# Mutating a minibinder against a Eubacteriales phage protein

The target is a phage protein from Eubacteriales: MEELEFIKNERLRLQETYLKEAKNIWTNFEGLEADKKHKKSYNEYRNKDYFLEGLQAKIEDILKDIDYYKGNK

The starting minibinder: SSEELERRIEEIREVAKKYPDDIIARLVLAAAKAIERLLETVEKGGYSKAAKEKIEDDVEFILDMAEEVLEEVEEES

Predicted structure:
């Protein structure tokens, strides 16, 4: 399903962006400042990804139900 | 009802199209397109009432999420 692939690809892009940002934070900052910046970055990433995770899961649930109630040939 | 769900899908699509450069709006459009096709499959596929209701509950969950995030997109625009 093309739409589901678009959602999955965006989740990967968000994760890659976060990982690069986290690496940059720990490269350029230390201690409590780095920890604070990292927590903020992580929370922003998770807030966006929670929506996409829910969207993906529910579309996948519908696809499984359509197949299940149609029966396997 | 499936008529009410289809009306909500169309409303979501119309709102999301106003923000073609917003990634959340684009993802909502994709979800709306997907569930519209899935609902059509269920409506025409001879599924039991219980099966249709279960699937429509998941569609409603998606629509609730989409409406909520589109309100946020509109507030930021």
């Amino acid at each position: 399903m093309e739409e589901l692939e678009f959602i999955k690809n965006e989740r990967l892009r968000l994760q890659e962006t976060y990982l690069k940002e986290a690496k940059n934070i720990w490269t350029n900052f230390e201690g409590l400042e780095a920890d604070k910046k990292h927590k903020k970055s992580y929370n922003e990433y998770r807030n966006k990804d929670y929506f996409l995770e829910g969207l993906q899961a529910k579309i996948e649930d519908i696809l499984k139900d359509i197949d299940y109630y149609k029966g396997n040939k | 009802s499936s008529e009410e769900l289809e009306r909500r899908i169309e409303e979501i699509r119309e709102v999301a199209k106003k923000y073609p450069d917003d990634i959340i709006a684009r993802l909502v459009l994709a979800a709306a397109k997907a569930i519209e096709r899935l609902l059509e499959t269920v409506e025409k596929g001879g599924y039991s009432k219980a099966a249709k209701e279960k699937i429509e509950d998941d569609v409603e969950f998606i629509l609730d999420m989409a409406e909520e995030v589109l309100e946020e997109v509109e507030e930021e625009s």

All structures and binding effects described here are computed, not measured.

## A30→P

What does proline do in the binder's helix 2?

Result: Predicted affinity decreases. P30 keeps alanine's contacts with target E3 and F6 and adds I7, but binder L27 loses I7. Proline lacks a backbone NH and probably disturbs the helix.

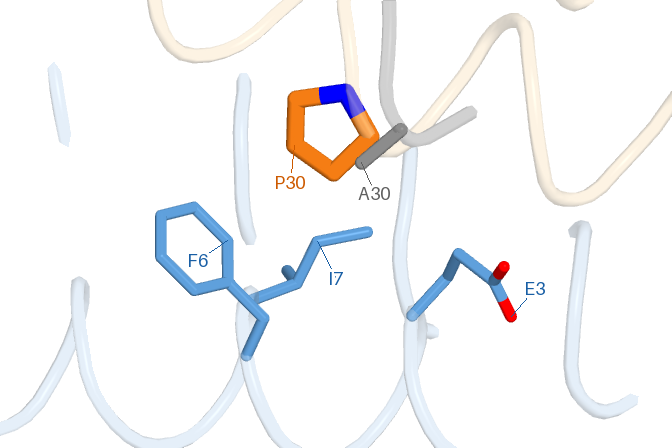
A30→P with target E3, F6 and I7; close-ups show old side chains in gray, new ones in orange and target residues in blue. In every panel, a dashed line is a polar contact in that particular model; the text goes by what most predictions agree on, which may be fewer bonds.

## R37→I and I62→L

How do paired mutations in helices 2 and 3 fare?

Result: The variant is predicted to bind more weakly. Binder position 37 trades a salt bridge with target E3 for packing against M1, while L62 adds target L55 to its contacts with K58 and I59. Either mutation could be responsible.

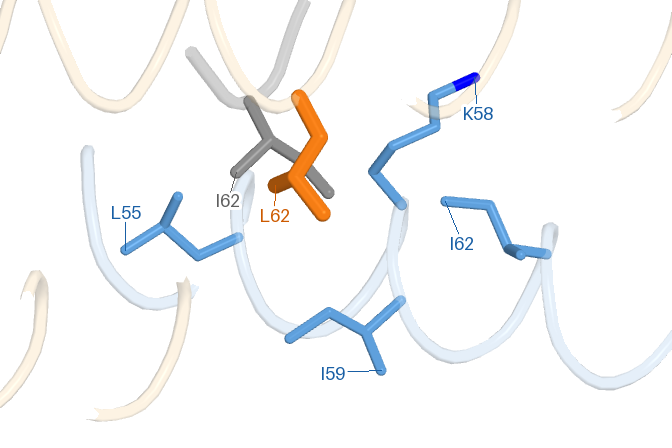
Binder I62→L with target L55, K58, I59 and I62.

## A50→H

What happens with histidine in helix 3?

Result: The variant outperforms the start in silico and becomes the current lead. Alanine had no stable partner, whereas H50 lies against target Y69 and hydrogen-bonds to it. Binder S48 also gains a hydrogen bond to the target's K73 backbone. The longer side chain seems to bring more of the target's tail into play.

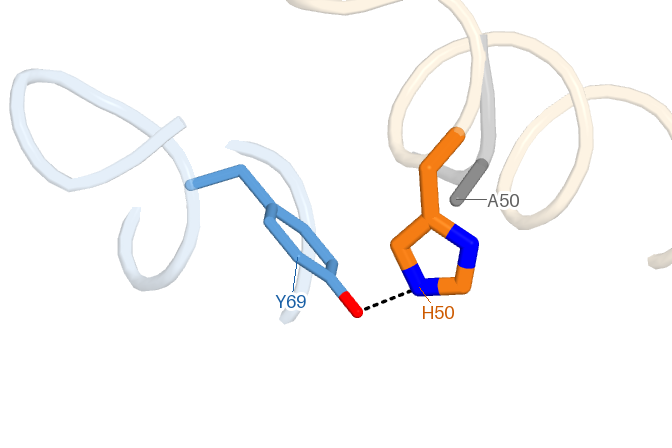
A50→H with target Y69.

## A51→P

How does proline fare one position along?

Result: Predicted affinity decreases sharply. P51 touches target Y69 as alanine did, but the hydrogen bonds from binder H50 and S48 disappear. The rigid ring may shift this end of helix 3.

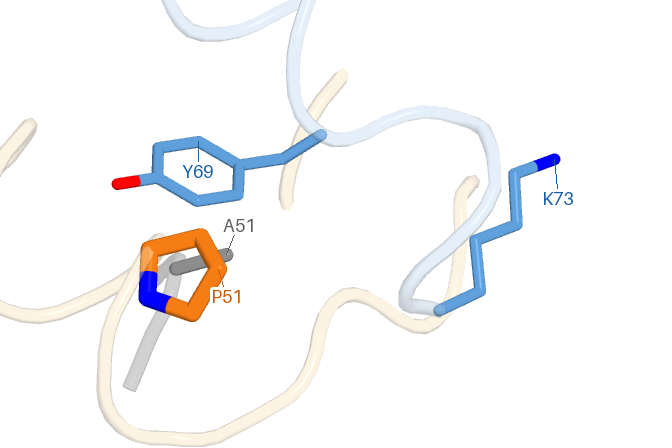
A51→P with target Y69 and K73.

## A66→L

Does leucine later in helix 3 make a difference?

Result: The variant ranks about level with the current lead and is not kept. L66 reaches target L55, where alanine had no lasting contact. Binder I24 and I55 lose packing, which may offset the gain.

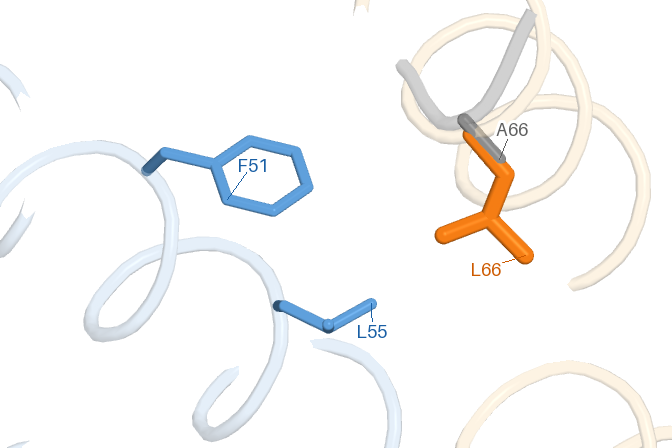
A66→L with target F51 and L55.

## A34→I

What does a larger side chain do midway along helix 2?

Result: It is predicted to impair binding severely. I34 adds target L4 and I59 to alanine's M1 and E3, yet binder L38 loses M1, and distant contacts with Y69 and K73 go too. The added bulk may wedge the helices apart.

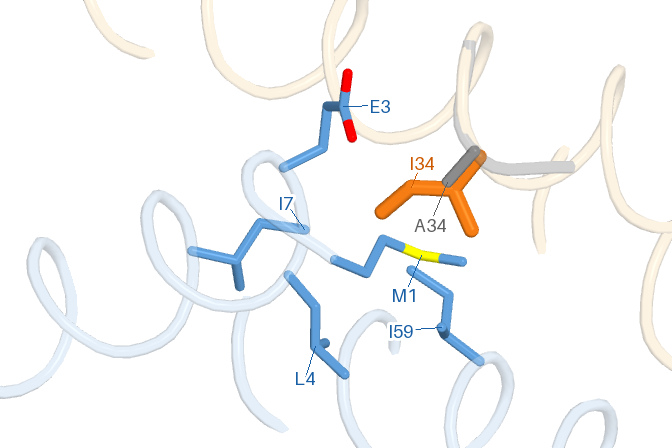
A34→I with target M1, E3, L4, I7 and I59.

## L38→V

And a shorter side chain one turn later?

Result: The variant ranks lower. Binder L38 spans target M1, I62, L63 and I66, while valine reaches only I62 and I66. Leucine's length appears necessary to fill this hydrophobic patch.

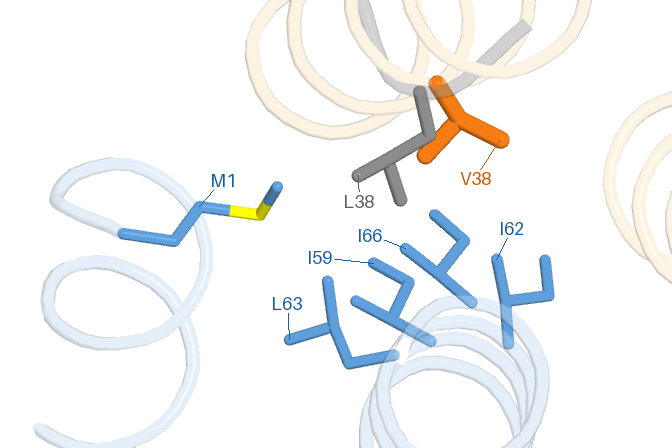
L38→V with target M1, I59, I62, L63 and I66.

## R37→H and A51→S

How do histidine in helix 2 and serine in helix 3 combine?

Result: The variant underperforms badly in silico. In the current lead, R37 pairs with target E3 and A51 rests against Y69. The variant's modelled complex is too uncertain to show what replaces those contacts, or which mutation matters.

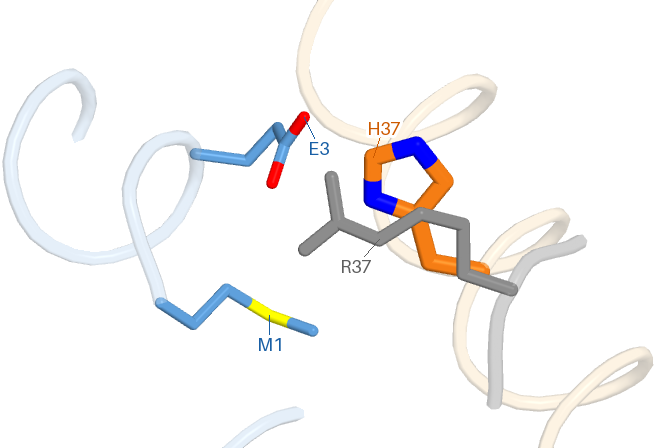
R37→H with target M1 and E3.

## Y47→L

What does leucine do in the loop between helices 2 and 3?

Result: The variant is predicted to bind far more weakly. Binder Y47 lies against target I66, Y69 and K70 and hydrogen-bonds to the I66 backbone. Leucine has no hydroxyl and loses I66 altogether, and the H50 and S48 hydrogen bonds also vanish. Tyrosine probably anchors this region.

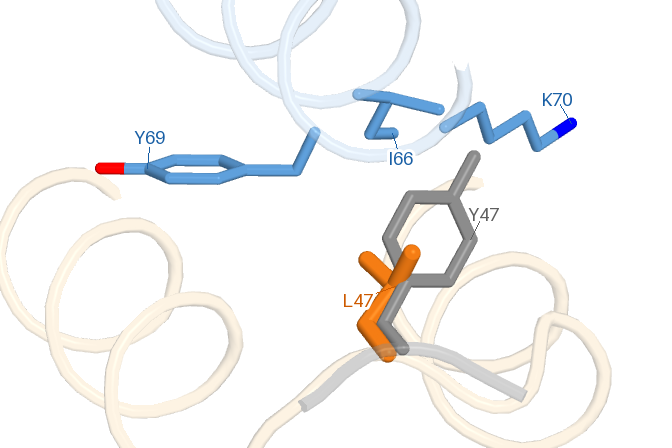
Y47→L with target I66, Y69 and K70.

## V28→R

What follows from adding a positive charge to helix 2?

Result: Predicted affinity decreases steeply. Valine grazes target F51, while arginine finds no stable partner. Binder I24 loses F51, and the distant Y47 loses I66. A long, charged side chain may unsettle the binder's position, though local contacts alone do not explain so large a drop.

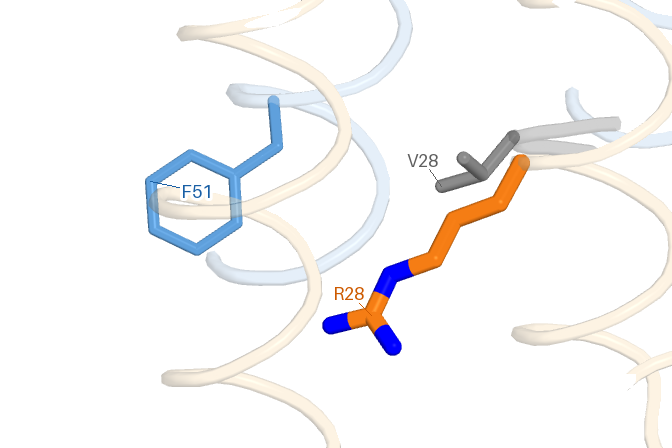
V28→R with target F51.

## L27→V

What about shortening the neighboring leucine?

Result: This is predicted to improve binding, and the variant becomes the current lead. V27 gives up target F6 but keeps I7, E10 and L52. Binder R26 gains a salt bridge with E10, I23 reaches L14, and I24 reaches K48. The smaller side chain plausibly lets this end of helix 2 settle closer.

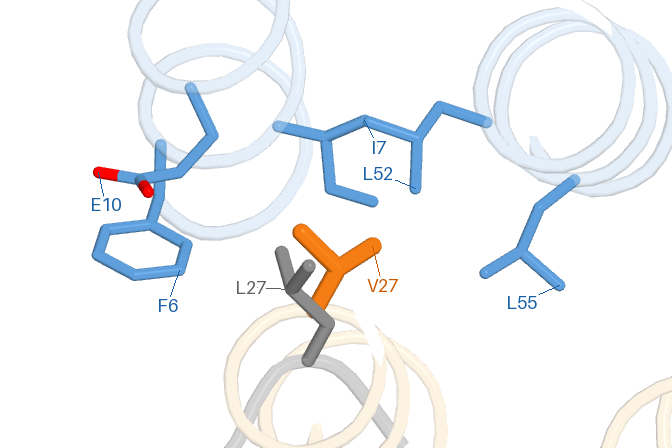
L27→V with target F6, I7, E10, L52 and L55.

## A31→N

How does asparagine fare in helix 2?

Result: The variant ranks below the current lead. N31 adds target I7 and I59 to alanine's L55, but binder V27, A30 and A34 all lose packing. Placing a polar amide among hydrophobic residues, with no hydrogen bond to the target, is likely costly.

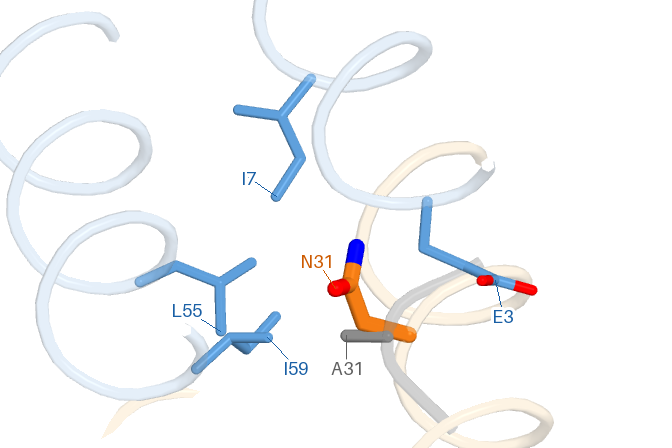
A31→N with target E3, I7, L55 and I59.

## Y47→V

What does valine do in the loop?

Result: The variant underperforms in silico. V47 only brushes target I66, Y69 and K70, the hydrogen bond to I66 is gone, and binder H50 loses Y69. As with leucine, an aliphatic side chain seems unable to stand in for tyrosine's ring and hydroxyl.

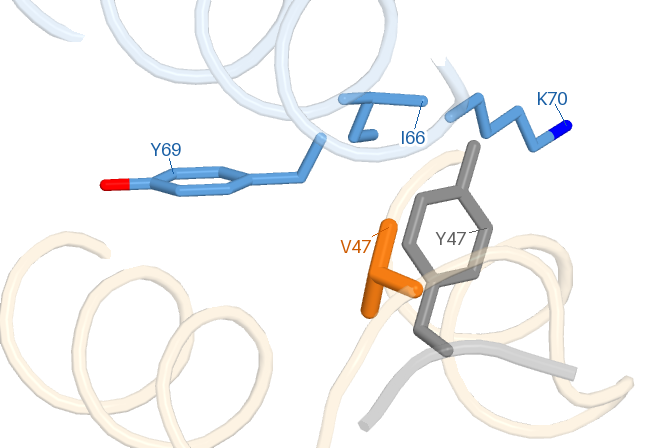
Y47→V with target I66, Y69 and K70.

## A51→W

How does tryptophan fare near the start of helix 3?

Result: Predicted affinity decreases. W51 retains target Y69 and adds D65, but binder H50 loses Y69 and I55 loses D65. The large ring apparently displaces its neighbors.

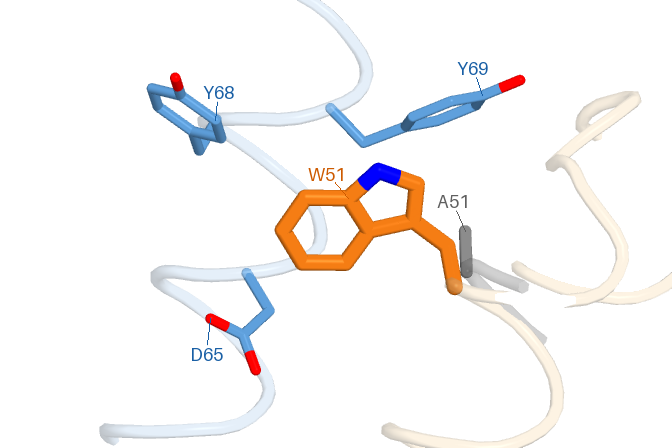
A51→W with target D65, Y68 and Y69.

## R37→H

What does this helix 2 mutation do alone?

Result: Predicted affinity is essentially unchanged, and R37 stays. A hydrogen bond to target E3 replaces the salt bridge, so a polar partner may be enough. This points to A51→S, or the combination, as the cause of the earlier drop, although the lead has since changed.

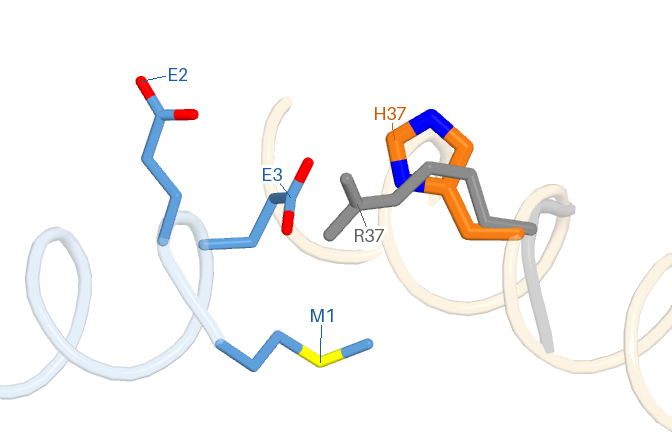
R37→H with target M1, E2 and E3.

## Y47→K

What about a charged residue in the loop?

Result: The variant ranks far lower. K47 makes a backbone hydrogen bond to target Y69 but loses tyrosine's packing and its bond to I66. Binder H50 and K54 also lose Y69, again suggesting that Y47 organizes the region.

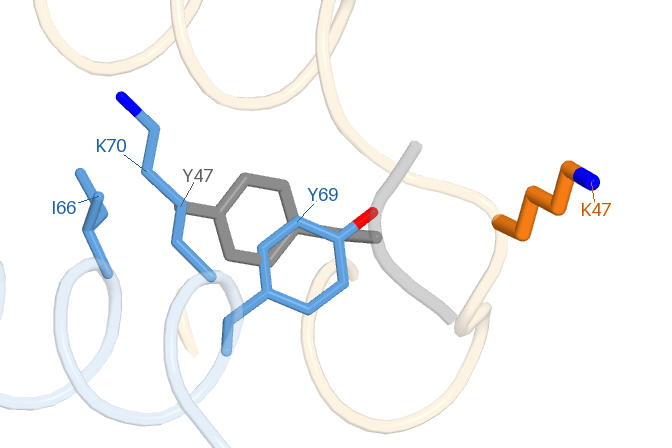
Y47→K with target I66, Y69 and K70.

## V42→T

Does threonine late in helix 2 change anything?

Result: The variant performs much like the current lead in silico and is not kept. Valine sits against target I66, which the similarly shaped but polar threonine only skims. That contact seems to contribute little.

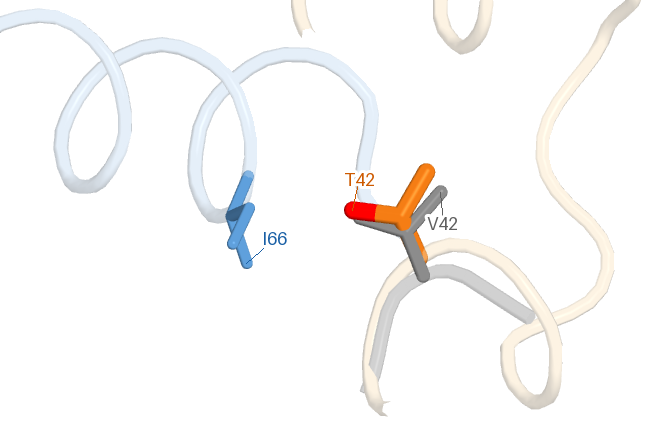
V42→T with target I66.

## V42→I and D58→K

What comes of isoleucine in helix 2 with a charge reversal in helix 3?

Result: The variant is predicted to bind more tightly, and both mutations enter the current lead. I42 touches target I66, as valine did. Binder D58 paired with target K58 but sat near the like-charged D65. The new lysine forms salt bridges with target D61 and D65 and keeps contact with I62, though binder K54 loses its own bridge to D65 and H50 its hydrogen bond. Better charge matching is the likelier explanation, but neither mutation is tested alone.

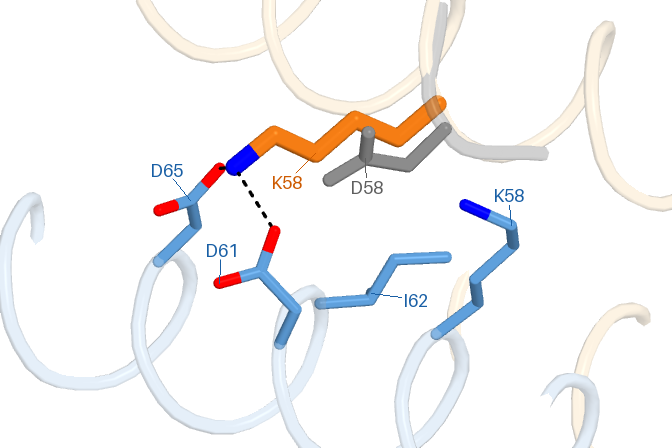
Binder D58→K with target K58, D61, I62 and D65.

## H50→F

How does phenylalanine compare with histidine in helix 3?

Result: Predicted affinity holds about steady, and H50 stays. Both rings lie against target Y69, although binder K54 loses that contact in the variant. Ring packing may be what this position mainly supplies.

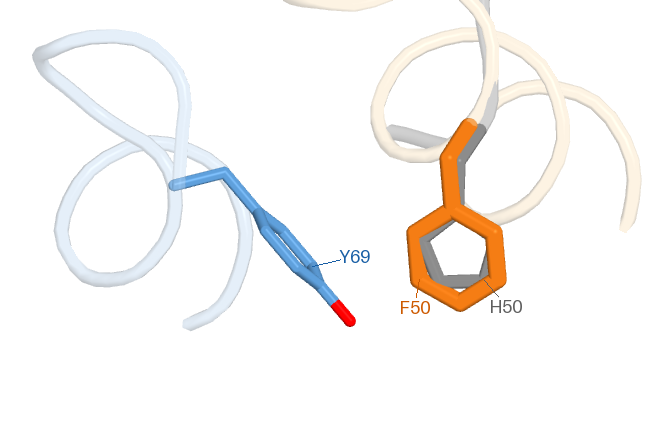
H50→F with target Y69.

## What the predictions favor

The best design carries L27→V, V42→I, A50→H and D58→K. It ranks far above the start in silico, with a confidently modelled interface.

Its sequence: SSEELERRIEEIREVAKKYPDDIIARVVLAAAKAIERLLETIEKGGYSKHAKEKIEDKVEFILDMAEEVLEEVEEES

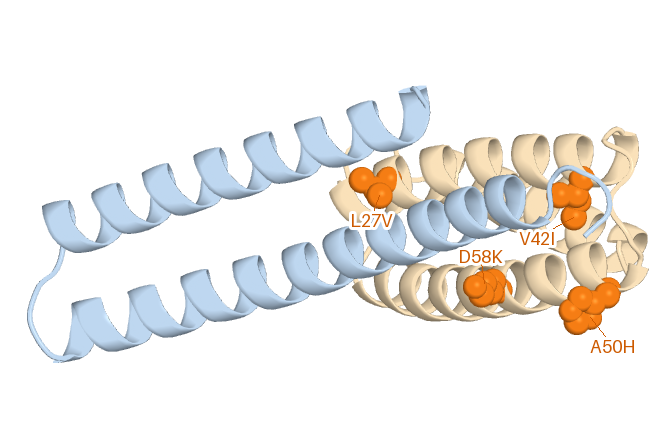
The whole final complex, with the target in pale blue, the binder in pale orange and side chains that differ from the start as orange spheres.

Along the binder's helix 2, the predictions favor hydrophobic side chains matched to the available space. Valine suits position 27, against target I7, E10 and L52, while position 38 prefers leucine's reach to M1, I62, L63 and I66. Alanine outperforms the replacements tried at 30, 31 and 34, and valine beats arginine at 28, beside target F51.

Around target I66 and Y69, they favor tyrosine at binder position 47, a ring at 50 and alanine at 51. The target's acidic residues appear to suit positive or hydrogen-bonding partners: binder R26 for E10, arginine or histidine at 37 for E3, and lysine at 58, tested only alongside I42, for D61 and D65.

The models disfavor replacing Y47, putting proline in these helices, and placing polar or charged groups against hydrophobic surface. They also warn against extra bulk at 34 and 51, where new contacts come at the expense of the neighbors' hold on the target.